Engineer: The target is 2-amino-4-hydroxy-6-hydroxymethyldihydropteridine pyrophosphokinase from Candidatus Kinetoplastibacterium: MDNVKTYISLGSNQGNSLKNIEEVIKYLKNVFIRTNCKTSRIYLTEPINADGPYFVNAVMQIYLNMEPFALLKKIQETENIFGRIRSYKNAPRTMDIDILLYGQKIIQHQNLIIPHPRMHERLFVLKPLQDIDMYLEIPNHGKINLLIDKINNQKISVIK

The starting binder is a nanobody of 119 residues: EVKLVESGGGLVQPGGSLRLSCAASGFIFSLDEMGWYRQTPGKQRDLVADINTNGQTYYGDSVKGRFTISRDNTKNTVYLQMNSLKPEDTAVYYCARIVRPLREETIYWGQGTQVTVSS

Folding the sequences together gives this model.
Amino acid sequence: MDNVKTYISLGSNQGNSLKNIEEVIKYLKNVFIRTNCKTSRIYLTEPINADGPYFVNAVMQIYLNMEPFALLKKIQETENIFGRIRSYKNAPRTMDIDILLYGQKIIQHQNLIIPHPRMHERLFVLKPLQDIDMYLEIPNHGKINLLIDKINNQKISVIK
Amino acid sequence: EVKLVESGGGLVQPGGSLRLSCAASGFIFSLDEMGWYRQTPGKQRDLVADINTNGQTYYGDSVKGRFTISRDNTKNTVYLQMNSLKPEDTAVYYCARIVRPLREETIYWGQGTQVTVSS
């Protein structure tokens, strides 16, 4: 199994969101302790559709020797460890983790789509990606710097 | 195509029990969170219970202690055991597949099964 460059998105808008993001990054660095791992800056971002609290977002780059569906299962286990807080219907989870890219693979499966189908439209993904690899190109969507320039209606700021 | 088929609804007396089942197909069942929602006429669908991929559960306050959600990944089936039923539990019950790609929750719904609790 090859050591594959992988990008994952982390998001939280429940509880102490900054602490949640910092803790999941630490946890995942321990899970993947024998691999190279880079972490973006941490961002404050507006919710999609304007309702609800602001999100705290980051991206991690991890070189993995793990199949894509095994990674998906590990991500779901990590989300479950960090729990859910439900105080009303459709309440968001404490931690949202998504696979963005897995090397140059294109996957079209009911449980897993890579590249993530909306990643090219979201500053809360693209700005953290730029922190890690400013020359990154998303298969079939192009260079992230050009994609960022097209988005002018999403508020985002650096926390750390 | 994602397909969710509920069964086990019906008419039951107050204090009685029912067990709902939902057969799932069109996706890898063990990789997704599943749930049960209910709806009375003129109202939004309300979460009754959900169960994640590790078997951890969440219940709405009105059903906690009376209802139990479970899943069988070998049969691609999620269950709702409903005990100590009350007239206010009368609703259409929907099986749900819950996914949250990039902070945007999407729910795939079954067609629903009617539960009526009446003397």

What does the site look like?

Analyst: The structures and binding effects described here may be plausible, but all are computed rather than measured. Numbering is sequential along each chain and follows no antibody scheme.

The binder's CDR3 reaches a region where the target's Phe55, Phe124 and Val125 lie among polar and charged groups, including Asp98, His116, Arg118 and Arg122. CDR1 lies against the target's loop from His109 to Asn111 and its helical residues Phe69 and Gln76. CDR2 meets the target's Asn80 and a basic patch around Arg84 and Arg86.

Engineer: What does R103V do in CDR3?

Analyst: It brings a large predicted loss. The binder's Arg103 hydrogen-bonds to the target's Thr45, Asn57 and Glu46 backbone while resting against Phe55 and Phe124. Valine has neither that reach nor the polar tip, which probably explains the loss, though this design yields no reliable bound structure to inspect.

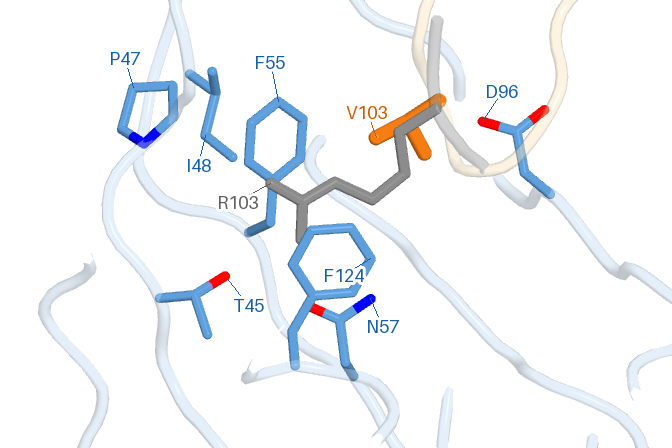
R103V, with the old side chain in gray, the new in orange, and target residues including Thr45, Phe55, Asn57 and Phe124 in blue. Throughout, dashed lines are the polar contacts of just the one model drawn; the description keeps to bonds found in a majority of the models.

Engineer: And Y108L, farther along that loop?

Analyst: Computed binding is essentially unchanged. Neither tyrosine nor leucine keeps a lasting contact with the target from here. The start remains the best design so far.

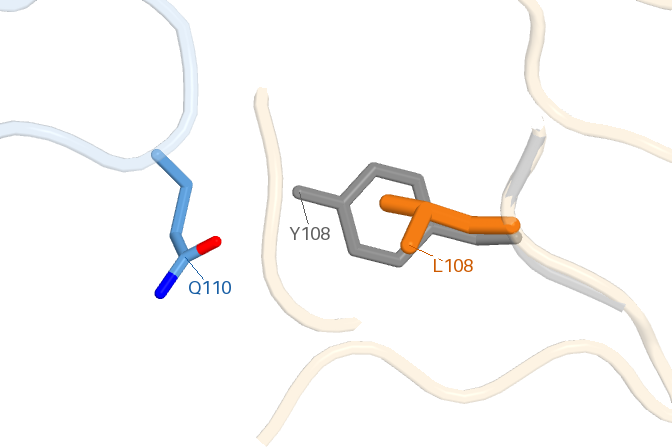
Y108L, shown with the target's Gln110.

Engineer: How does R97Q fare, at the base of CDR3?

Analyst: It underperforms badly in silico. The binder's Arg97 donates a hydrogen bond to the backbone of the target's Gln110. Glutamine is shorter and uncharged, so it may miss that bond or support the loop less well. The design cannot be placed on the target with confidence, leaving the cause uncertain.

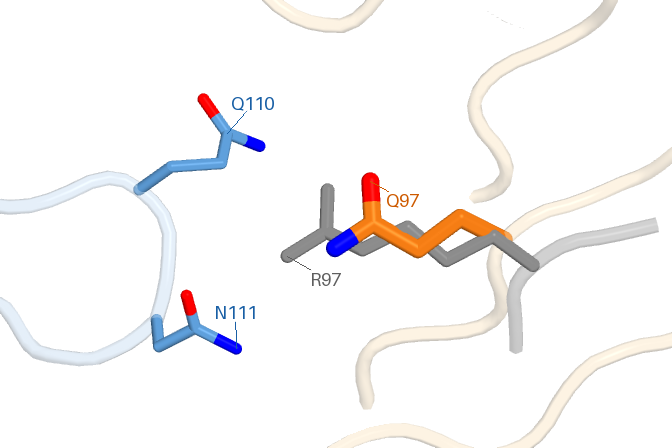
R97Q beside the target's Gln110 and Asn111.

Engineer: What about E104Y in CDR3?

Analyst: The swap is expected to reduce affinity. The binder's Glu104 forms salt bridges with the target's Arg118 and Arg122, whereas tyrosine only leans on Arg118. The backbone bond from the binder's Pro101 to that arginine also goes. Aromatic packing seems a poor substitute for charge pairing here.

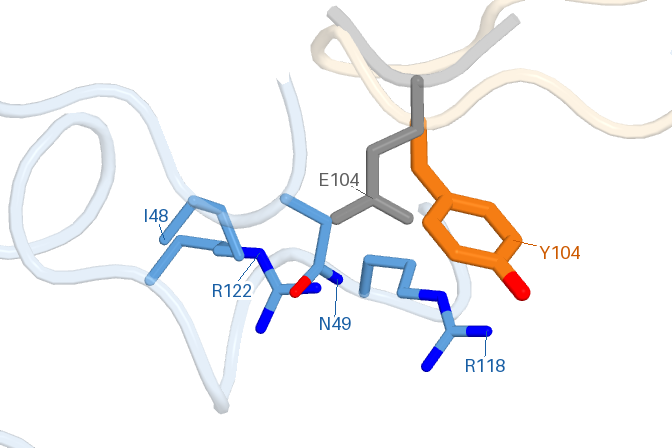
E104Y with target residues including Arg118 and Arg122.

Engineer: In CDR2, what happens with N52K?

Analyst: Computed binding goes down. The binder's Asn52 touches and hydrogen-bonds to the target's Asn80, while lysine finds no stable partner. The binder also loses the salt bridge from its Glu33 to target Arg93 and the bond from its Pro101 to target Arg118. A long, positive side chain may sit poorly near the target's arginines.

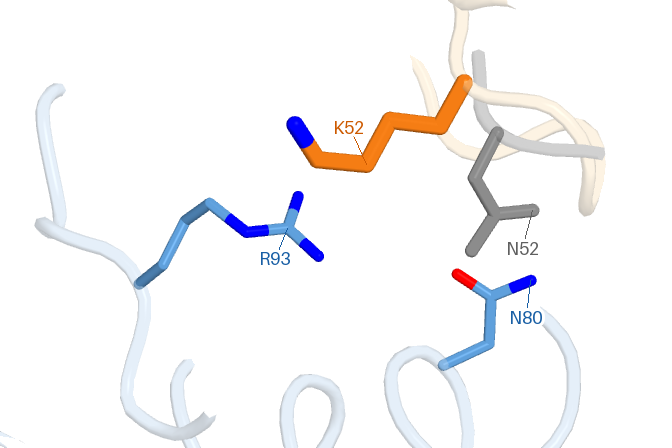
N52K near the target's Asn80 and Arg93.

Engineer: What comes of L102R in CDR3?

Analyst: The predicted effect is strongly negative. The binder's Leu102 nestles among the target's Asp98, His116, Arg118, Phe124 and Val125, with its backbone bonded to Asp98. No dependable binding arrangement emerges with arginine. This partly hydrophobic pocket probably cannot accommodate a longer, charged residue, especially beside target Arg118.

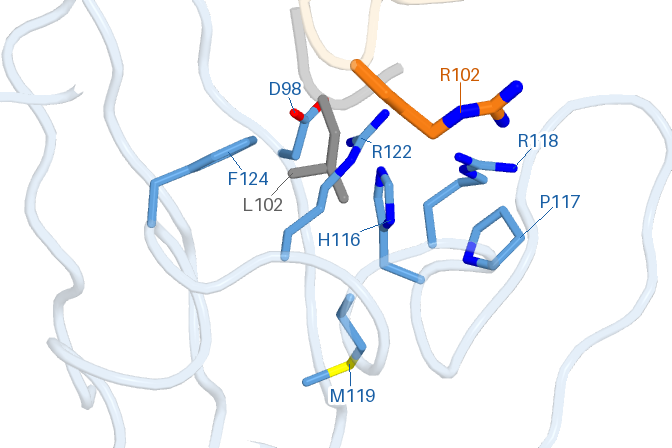
L102R among target residues including Asp98, His116, Arg118 and Phe124.

Engineer: And next door, P101A?

Analyst: This is a predicted gain. The binder's Pro101 makes a backbone hydrogen bond to the target's Arg118, while alanine instead sits against the target's His116. Removing the proline ring may let the loop settle more comfortably, although the exchange of contacts alone does not establish that. This becomes the best design so far, and Ala101 is carried forward.

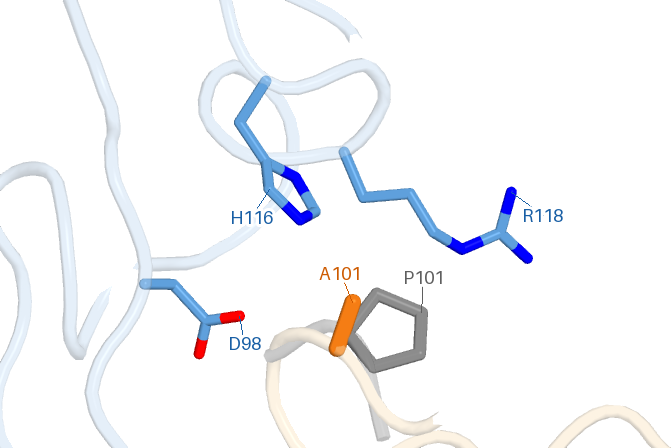
P101A with the target's Asp98, His116 and Arg118.

Engineer: With Ala101 in place, what does R103V do?

Analyst: It underperforms the best design so far in silico. This time there is a modelled complex to read: valine still touches the target's Phe55 and Phe124, and its backbone bonds to target Asp96. Arginine's hydrogen bonds to the target's Thr45, Glu46 and Asn57 are gone, suggesting that covering the aromatic rings is only part of its contribution. The binder keeps Arg103.

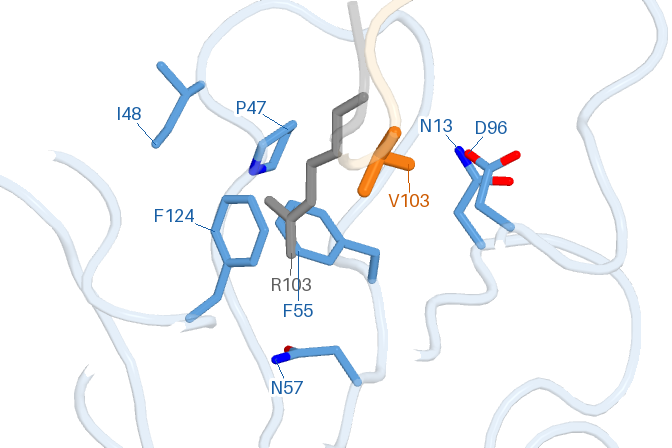
R103V with target residues including Phe55, Asn57, Asp96 and Phe124.

Engineer: How about L31D in CDR1?

Analyst: Computed binding goes down sharply. The binder's Leu31 lies against the target's Phe69, Lys73 and Asn111. Aspartate keeps the backbone bond to target Gln76 and touches that residue, but gives up the other packing. Farther off, binder Asn52 loses its bond to target Asn80, and binder Arg100 nears the like charge of target Arg86. New contacts with the target's Gln110 and Lys89 do not compensate. A carboxylate probably suits this partly nonpolar surface poorly.

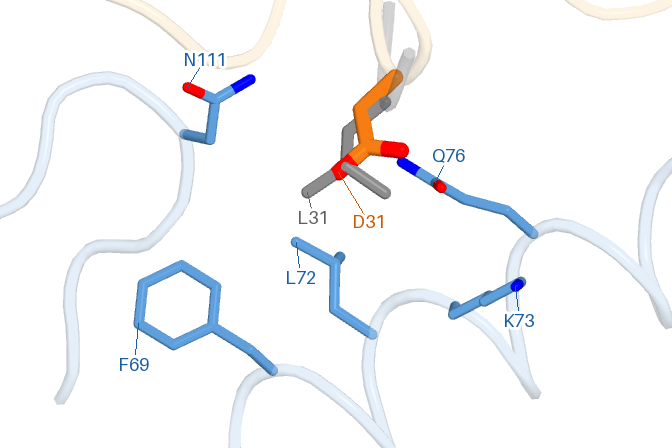
L31D with target residues including Phe69, Lys73, Gln76 and Asn111.

Engineer: What about the neighbouring swap, D32S?

Analyst: It is expected to enhance affinity. Both aspartate and serine hydrogen-bond to the target's Asn111, so serine may offer the same link without the cost of stripping water from a charge. The target's Gln110 also gains packing from binder Phe27 and a further hydrogen bond from binder Arg97, though binder Leu31 slips away from target Phe69 and Asn111. The best design so far now carries P101A+D32S.

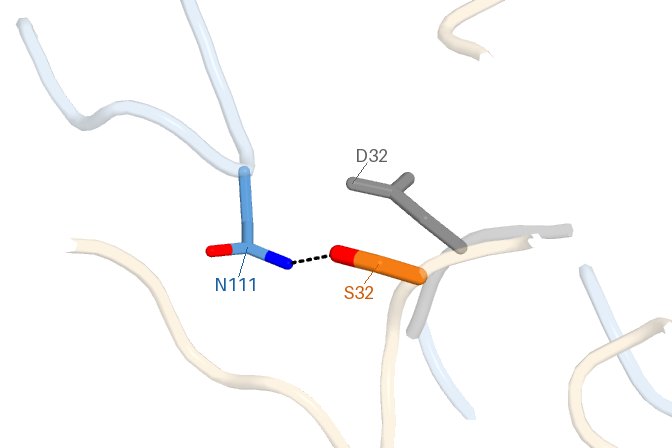
D32S beside the target's Asn111.

Engineer: Staying in CDR1, how does I28Q do?

Analyst: The result is a predicted loss. The binder's Ile28 fits against the target's Phe69, His109 and Asn111. Glutamine retains the backbone bond to Asn111 but packs only against His109, so a branched hydrophobic residue appears to fill the space better. The binder's Arg103 also loses a contact with target Ile48.

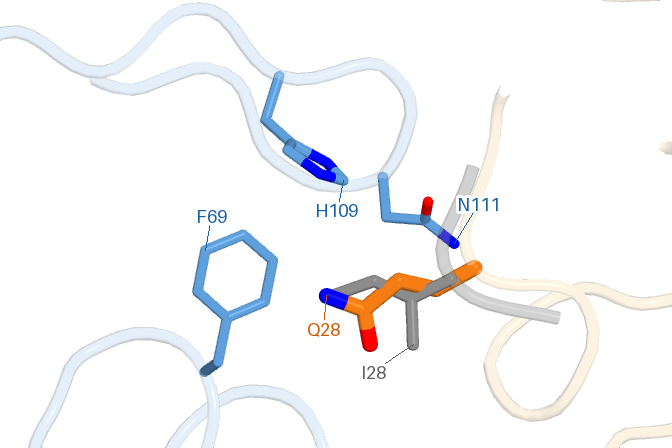
I28Q with the target's Phe69, His109 and Asn111.

Engineer: And G26R, in the same loop?

Analyst: The predicted effect is neutral. Glycine and arginine alike only graze the target's Gln110. Binder Arg97 loses a hydrogen bond to that glutamine and binder Arg103 parts from target Ile48, without evident cost. The swap is not kept.

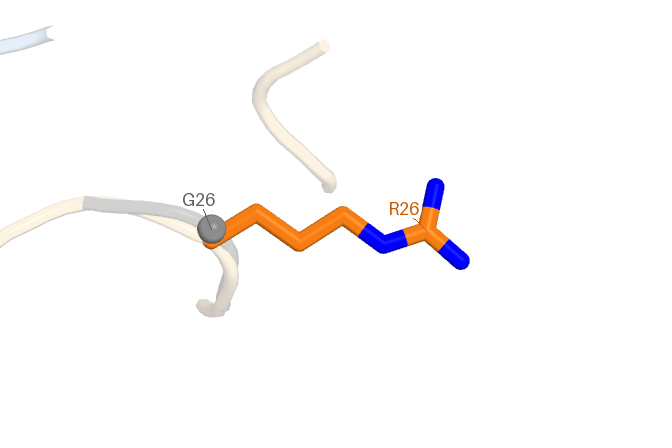
G26R, with no target residue near enough to be drawn.

Engineer: What does Y58L do in CDR2?

Analyst: It performs about the same in silico. The binder's Tyr58 rests on the target's Arg86 and Ser87, and leucine on its Arg86 and Tyr88. That target loop seems to accept either shape, and the binder retains tyrosine.

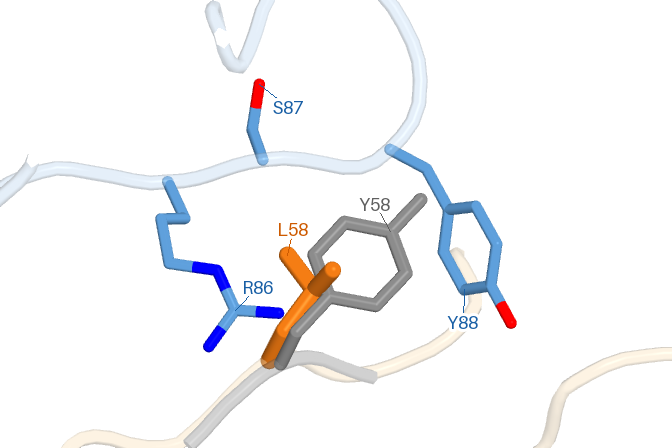
Y58L alongside the target's Arg86, Ser87 and Tyr88.

Engineer: Back in CDR1, what about I28N?

Analyst: Computed binding goes down. Asparagine preserves the backbone bond to the target's Asn111 but none of isoleucine's packing against Phe69, His109 and Asn111. Binder Arg103 again leaves target Ile48. Since both amides keep the backbone bond and still fall short, nonpolar packing is the likely contribution of the binder's Ile28.

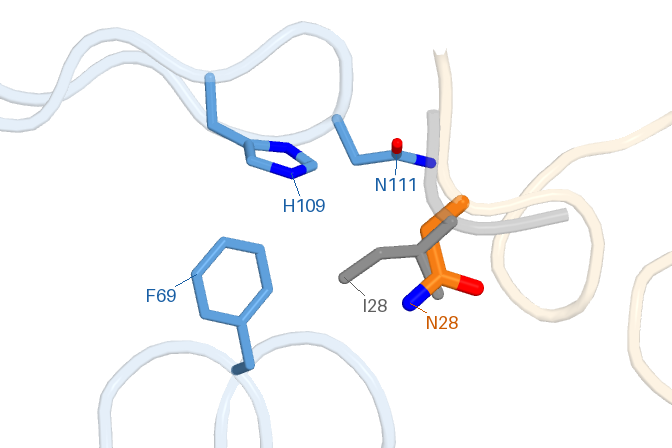
I28N with the target's Phe69, His109 and Asn111.

Engineer: How does N54S fare in CDR2?

Analyst: It outperforms the best design so far in silico. The binder's Asn54 simply touches the target's Asn80, while serine keeps that contact and adds a hydrogen bond. The shorter side chain probably puts its hydroxyl at a suitable distance. Binder Arg103 loses target Ile48 here too, so that contact seems dispensable. P101A+D32S+N54S is carried forward.

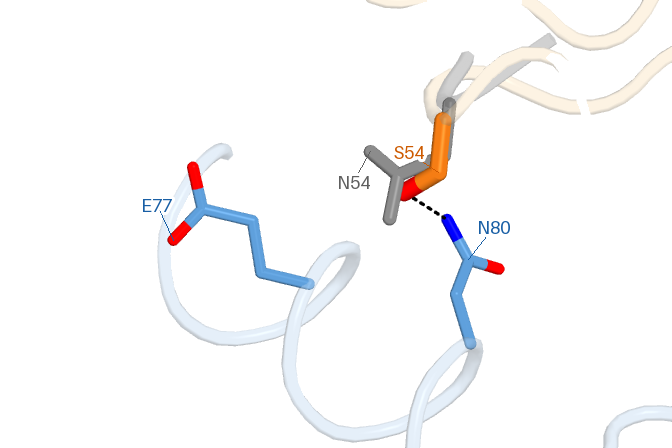
N54S near the target's Glu77 and Asn80.

Engineer: On that design, what does Y58N do?

Analyst: Computed binding holds roughly level. Asparagine gives up tyrosine's contacts with the target's Arg86 and Ser87 without forming steady ones of its own, and binder Arg100 stops packing against target Arg93. Together with the leucine design, this suggests that packing by the binder's Tyr58 adds little. The swap is not adopted.

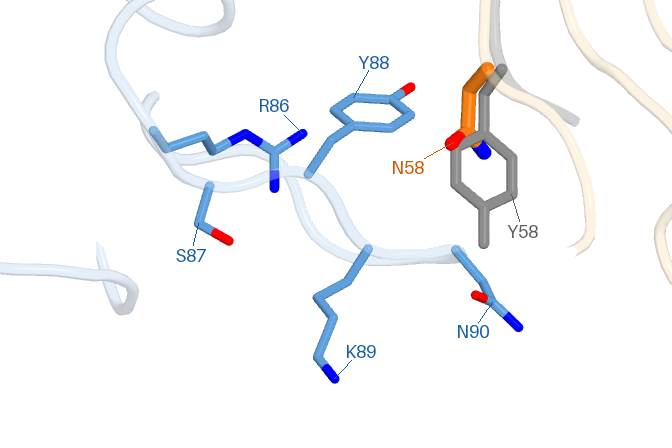
Y58N beside the target's loop from Arg86 to Asn90.

Engineer: What about reversing a charge in CDR1 with E33R?

Analyst: Affinity is expected to stay about the same. The binder's Glu33 forms a salt bridge with the target's Arg84, whereas arginine makes no persistent contact, and binder Arg103 regains target Ile48. The contacts do not explain why the reversal is tolerated. Glutamate stays.

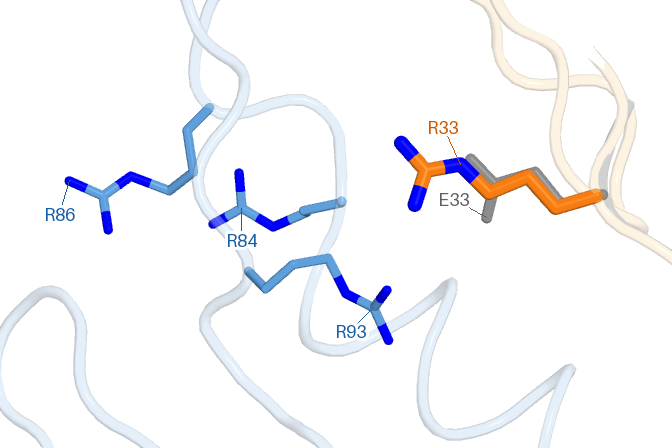
E33R with the target's Arg84, Arg86 and Arg93.

Engineer: And E105Q in CDR3?

Analyst: There is no clear predicted gain or loss. The binder's Glu105 pairs with the target's Arg86 and touches its Lys89, and glutamine maintains neither contact. Water may compete well for these loop charges, leaving the salt bridge little net value. The swap is left out.

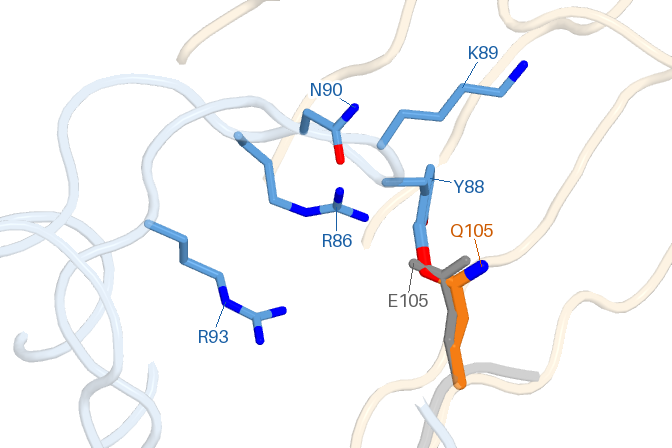
E105Q with target residues including Arg86, Lys89 and Arg93.

Engineer: Which design is best overall?

Analyst: The one carrying P101A+D32S+N54S, with a confidently modelled interface and a large predicted gain over the start: EVKLVESGGGLVQPGGSLRLSCAASGFIFSLSEMGWYRQTPGKQRDLVADINTSGQTYYGDSVKGRFTISRDNTKNTVYLQMNSLKPEDTAVYYCARIVRALREETIYWGQGTQVTVSS

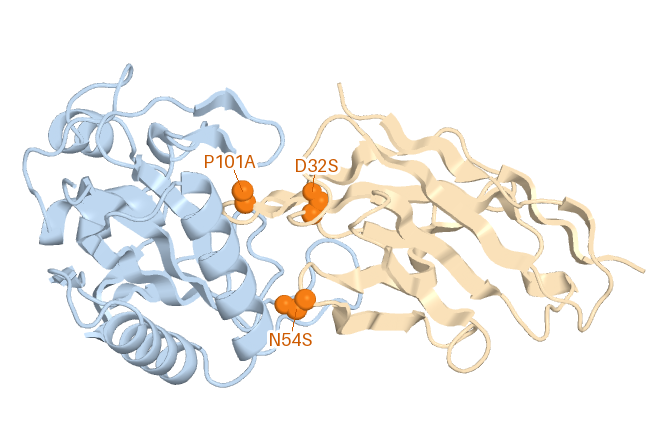
The whole final complex, with the target in pale blue, the binder in pale orange and the side chains that differ from the start as orange spheres.

Engineer: So what does this target want from a binder?

Analyst: The predictions favor an interface anchored by CDR3. The binder's Leu102 supplies a hydrophobic side chain for the pocket by target Phe124 and Val125. Its Arg103 spans the target's aromatic rings to reach polar partners, its Glu104 offers a negative charge to target Arg118 and Arg122, and its Arg97 provides a long hydrogen-bond donor for target Gln110. Alanine is favored over proline at binder position 101.

In CDR1, they favor the hydrophobic Ile28 and Leu31, with a small, neutral Ser32 bonding to target Asn111. In CDR2, they favor the short polar Asn52 and Ser54 around target Asn80.

The changes to avoid, by these predictions, are charged replacements for the binder's Leu31, Asn52 or Leu102, amides in place of Ile28, shortening Arg97 or Arg103, and trading the charge of Glu104 for a ring. Binder positions 26, 33, 58, 105 and 108 tolerate the swaps tried, even where a salt bridge disappears, so a contact in the model does not by itself show that a residue carries the interface.